# Substitutions at the interface of a nanobody designed against Pcc1

The starting design was a 118-residue nanobody (VHH) modelled on a largely helical surface of the Plasmodiidae transcription factor Pcc1. Nothing was measured in the laboratory: both the structures and the effects on binding were computational predictions. Residues are numbered sequentially along each chain, not by an antibody scheme.

Target sequence: MMDGKPCIITHTIEVNCLSERYSAILLKCLESDESLKQNGMYKHVNTSGSTIKIEIQSSSYEDIRYKAKNIYDYLHFFFKTVETFA

Starting nanobody: QVQLVESGGGLVQAGGSLRLSCAASGFTLSRNIVAWFRRAPGKEREFVAAILGDEDDIFYTDSVKGRFTISRDHAKNTVSLQMNSLRPEDTAVYYCATPSLSLDREYWGQGTRVTVSA

The nanobody's I33 in CDR1 and P99 in CDR3 lay against target Y74 and F77. CDR2 covered the neighbouring surface around target I25, framework F47 rested on target T81 and T84, and L101 in CDR3 sat among target D33, N70, I71 and Y74. Each variant was built on the current lead, initially this design, and compared with it.

1. E55Q removed the charge from a CDR2 residue that had no persistent contact with Pcc1. The predicted effect was neutral, and the lead was unchanged. Q55 also stayed clear of the target, which may explain the indifference, although binder L101 gained a contact with target L36.

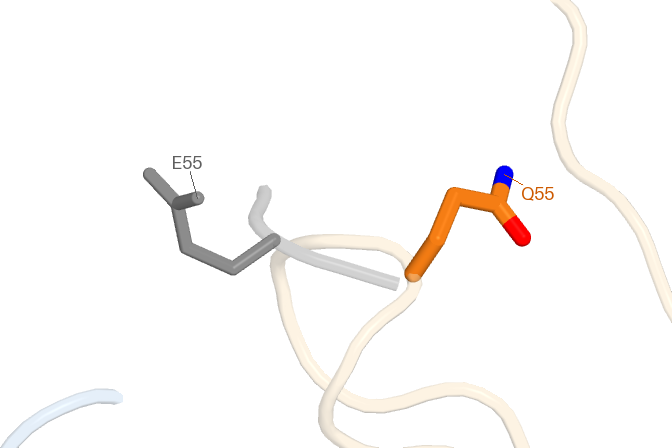
E55Q, with no target residue near enough to draw; close-ups show the old side chain in gray, the new in orange and target residues in blue. Throughout, dashed lines are the polar contacts of just the one model drawn; the text counts only contacts that most of the models share.

2. R31Q/L52R replaced a CDR1 arginine resting on target S32 and a CDR2 leucine lying against target I25 and F78. Together they had a negative predicted effect. The variant could not be placed reliably on Pcc1. A charge on that nonpolar patch was a plausible cause, but neither substitution was tested alone.

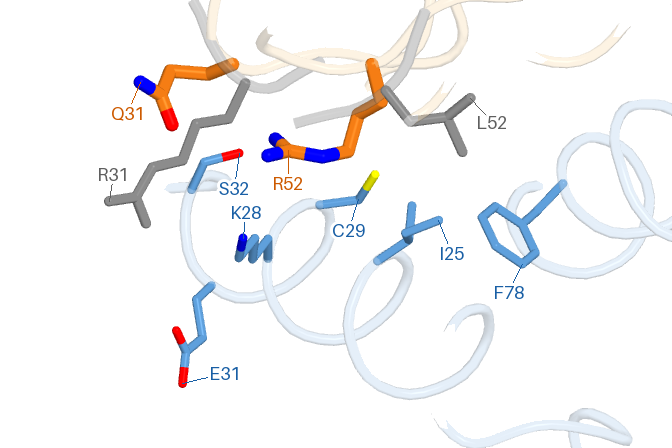
R31Q/L52R with target I25, K28, C29, E31, S32 and F78.

3. L52E/S102G changed the same leucine along with a CDR3 serine that touched target S35. The predicted effect was negative, and no dependable binding geometry emerged. Glutamate may have been costly to bury, while glycine may have loosened the loop.

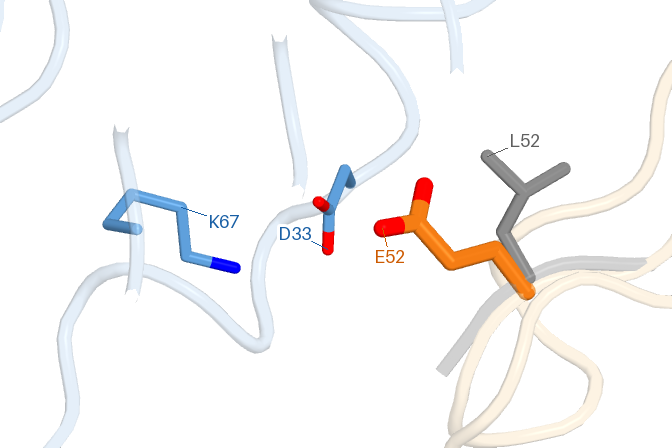
L52E with target D33 and K67.

4. L52D/F59L altered L52 and the CDR2 phenylalanine that spanned target R21, Y22, I25 and V82. The prediction was negative, with the nanobody's placement uncertain. All three charged replacements of L52 had thus fared poorly, suggesting a need for a nonpolar side chain, though each came with a second substitution.

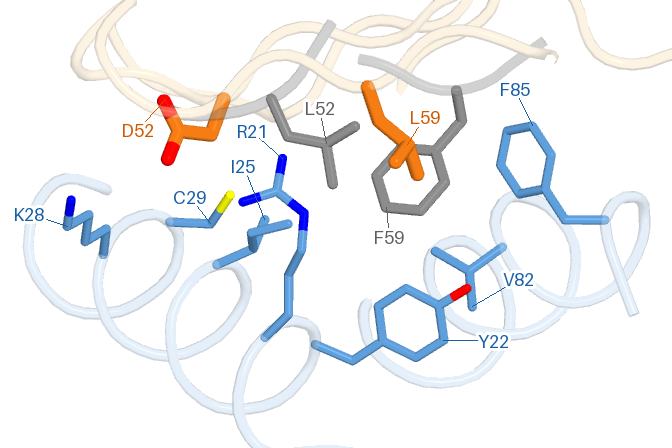
L52D/F59L with target R21, Y22, I25, K28, C29, V82 and F85.

5. E55D shortened the CDR2 glutamate that lacked a stable target partner. Its predicted effect was positive, and the variant became the current lead. D55 made no lasting contact either, and binder F47 lost its contact with target T84, so the contacts did not explain the gain.

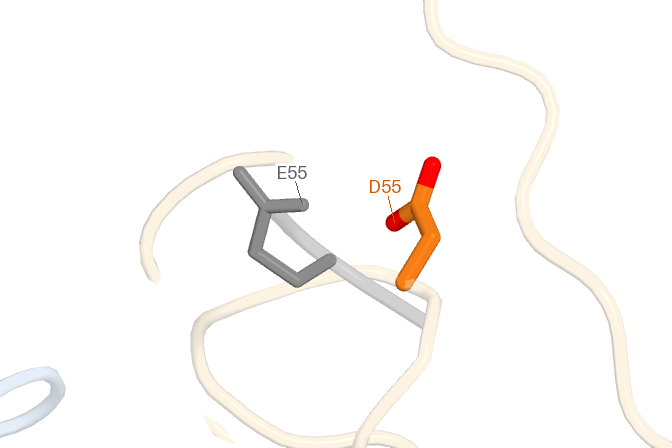
E55D, with no target residue close enough to show.

6. R31K/D104L exchanged the arginine beside target S32 and a CDR3 aspartate that lay against target Y66, hydrogen-bonded to N70 and formed a salt bridge with K67. The pair's predicted effect was negative. K31 still touched target S32, and L104 still met Y66 and N70, but without the polar bonds. Their loss was the likelier cause, although a contribution from R31K could not be excluded.

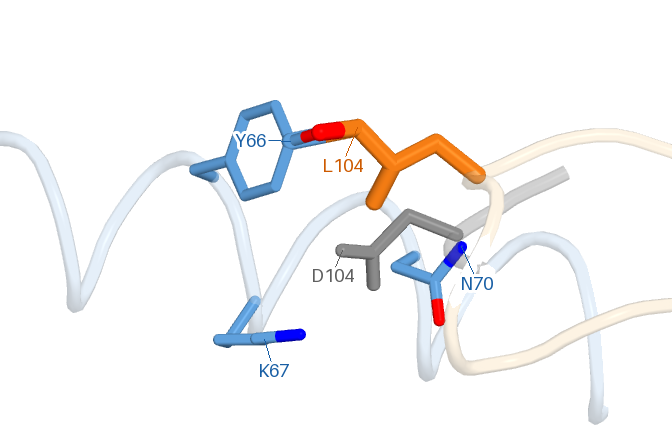
D104L with target Y66, K67 and N70.

7. I58F enlarged a CDR2 residue that only grazed target R21. The prediction was essentially unchanged, and the substitution was not kept. F58 remained just as peripheral, so the ring probably had little to add; elsewhere, binder I33 lost contact with target C29.

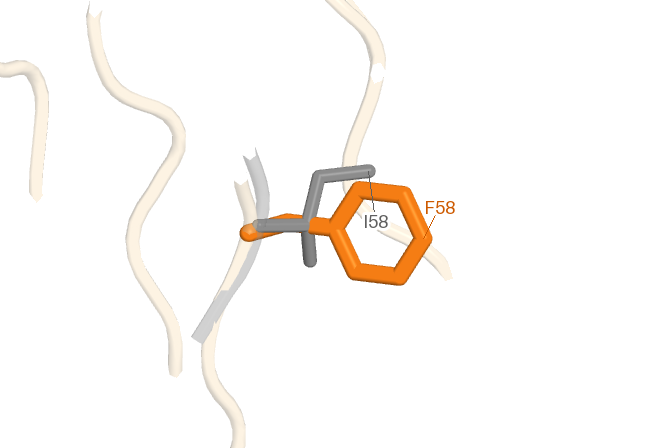
I58F, with no target residue within drawing range.

8. F59Y added a hydroxyl to the ring lying across target R21, Y22, I25 and V82. A negative effect was predicted. Y59 kept target R21 and I25 but lost Y22 and V82, while binder F47 regained target T84. The hydroxyl may have prevented the ring from seating fully.

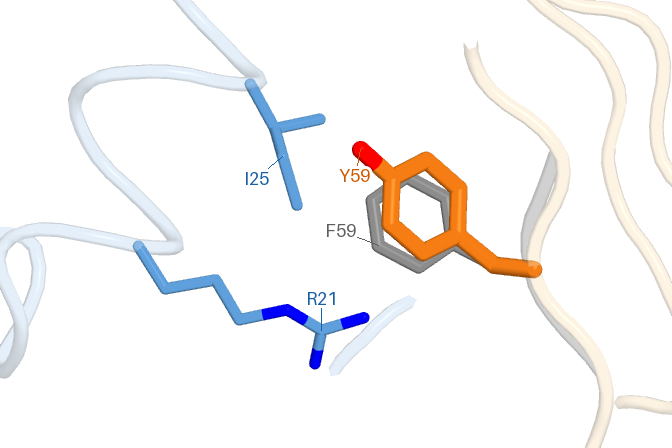
F59Y with target R21 and I25.

9. N32K/G53P changed a CDR1 asparagine with no persistent contact in the current lead and a CDR2 glycine that brushed target C29. The predicted effect was positive, and both substitutions were carried forward. K32 formed a salt bridge with target D33, which also gained hydrogen bonds from binder S100 and S102, and P53 settled against target C29 and S32. These gains apparently outweighed the lost contacts of binder L52, D57 and F59 with target F78, K28 and R21, respectively. This variant alone could not apportion the credit.

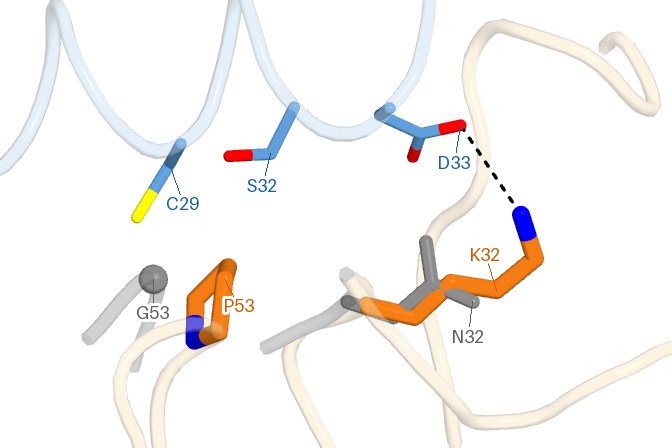
N32K/G53P with target C29, S32 and D33.

10. D104Q replaced the aspartate that, although near the like charge of target E34, engaged target Y66, K67 and N70. Here the predicted effect was negative. Q104 made only a backbone hydrogen bond to target K69. Binder L101 also lost backbone hydrogen bonds to target D33 and K67, and I33 left target F78, suggesting that the aspartate had helped position CDR3.

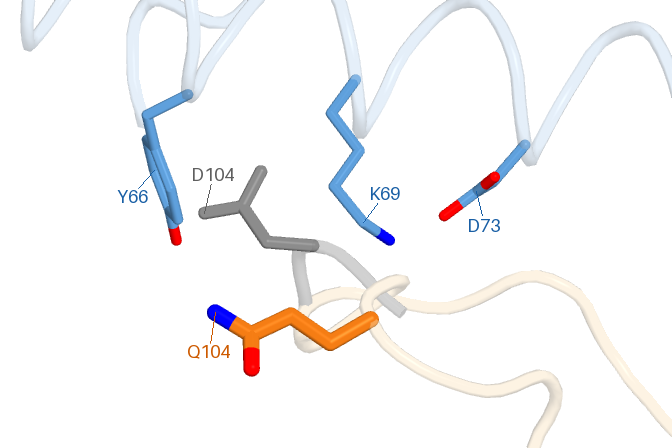
D104Q with target Y66, K69 and D73.

11. D104F put an aromatic ring in place of that same aspartate. The effect was predicted to be negative. F104 found no stable partner, and binder L101 lost the same two hydrogen bonds as well as its packing against target I71. Nonpolar bulk seemed unable to replace the polar anchor.

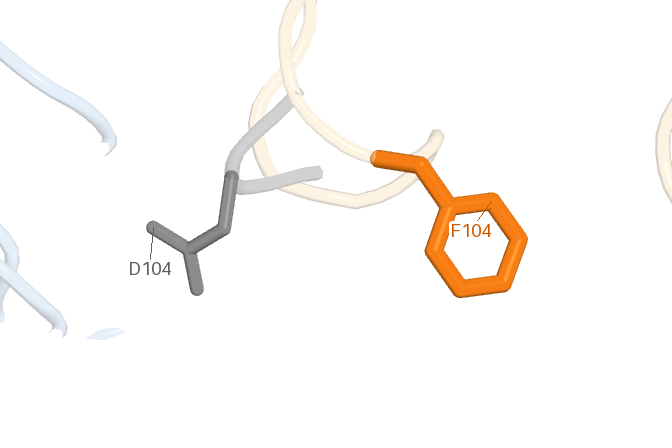
D104F, with no target residue near enough to appear.

12. R31E reversed the charge of the residue resting on target S32. The predicted effect was strongly negative. E31 lay close to target E34, and binder S100 and S102 lost their hydrogen bonds to target D33. Repulsion from this acidic stretch probably disturbed the surrounding network.

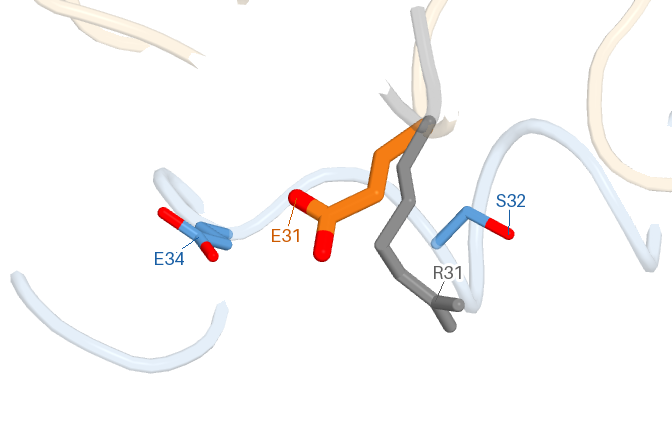
R31E with target S32 and E34.

13. A50K placed a long, charged side chain where a CDR2 alanine met target T81. A large negative effect was predicted. K50 hydrogen-bonded to T81, but the nanobody shifted. Despite new contacts at target R21, E34 and S35, binder I33, D57 and F59 parted from target F78, I25 and V82, respectively. The site appeared too tight for lysine.

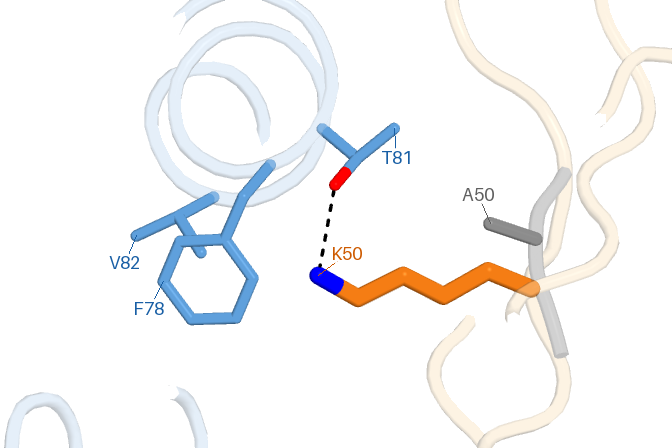
A50K with target F78, T81 and V82.

14. K32Q neutralized the lysine paired with target D33. Its predicted effect was negative. Q32 scarcely reached D33, and the hydrogen bonds from binder S100 and S102 to that residue disappeared. Because P53 was still present, this supported a contribution from the lysine itself, probably through its charge.

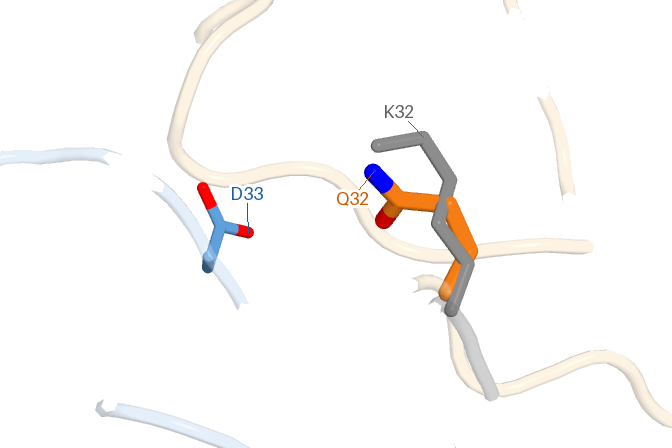
K32Q with target D33.

15. D54P replaced a CDR2 aspartate that formed a salt bridge with target K28. The predicted effect was positive, giving a new current lead. P54 lay against K28, binder D55 took over the salt bridge, and L52 regained target F78. Consecutive prolines may have held the loop in a shape that added packing while preserving the charge pair.

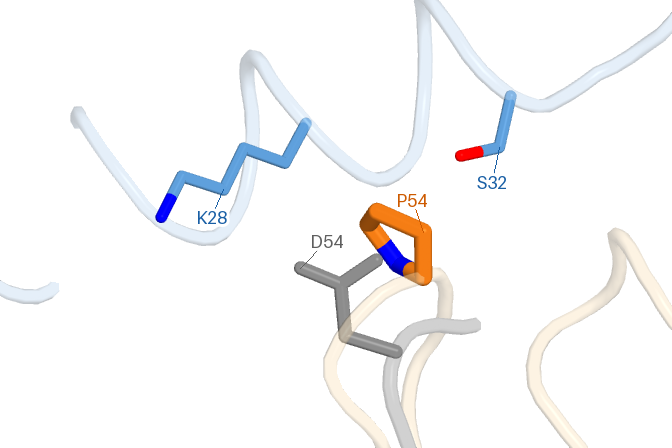
D54P with target K28 and S32.

16. T98I/D104M altered a CDR3 threonine that skimmed target F77 and the aspartate, which by then touched only target Y66. The predicted effect was neutral, and neither substitution was retained. I98 remained marginal at target F77, as was M104 at Y66 and N70, while binder K32 added packing against target D33 and E106 paired with target K80. The aspartate may have mattered less without its polar bonds, or these gains may have offset its loss.

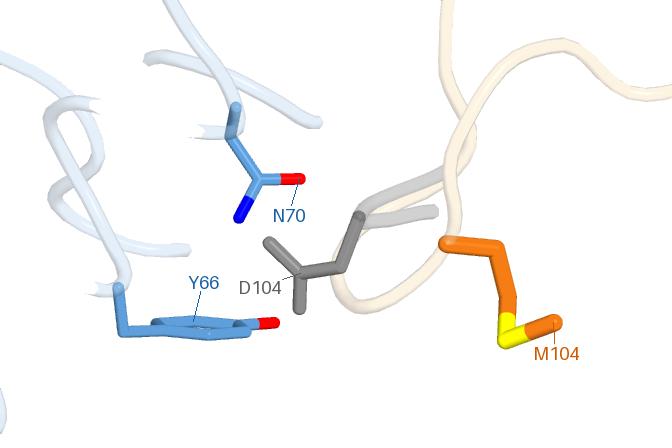
D104M with target Y66 and N70.

The best design overall was variant 15, carrying N32K/G53P/D54P/E55D. It ranked far above the starting design, and its interface was predicted with moderate confidence.

Final nanobody: QVQLVESGGGLVQAGGSLRLSCAASGFTLSRKIVAWFRRAPGKEREFVAAILPPDDDIFYTDSVKGRFTISRDHAKNTVSLQMNSLRPEDTAVYYCATPSLSLDREYWGQGTRVTVSA

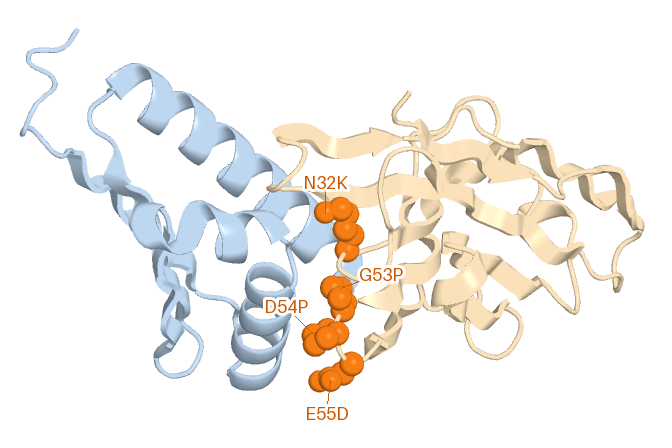
The final complex, with Pcc1 in pale blue, the nanobody in pale orange and side chains that differ from the start as orange spheres.

Overall, the predictions favored a nonpolar core bordered by complementary charges. Binder I33, A35, F37, A97, P99 and L101 covered the surface around target Y74, F77 and F78, although these positions were never varied. Beside them, the preferred side chains were small at 50 against target T81, probably nonpolar at 52 against F78, and phenylalanine rather than tyrosine at 59 against Y22 and V82. At the rim, the predictions favored basic residues at 31 and 32 facing target E34 and D33, prolines at 53 and 54 along target K28, C29 and S32, and aspartate at 55 paired with K28. They argued against an acid at 31, a long charged residue at 50, probably any charge at 52, and removing binder D104 while it bonded to target K67 and N70.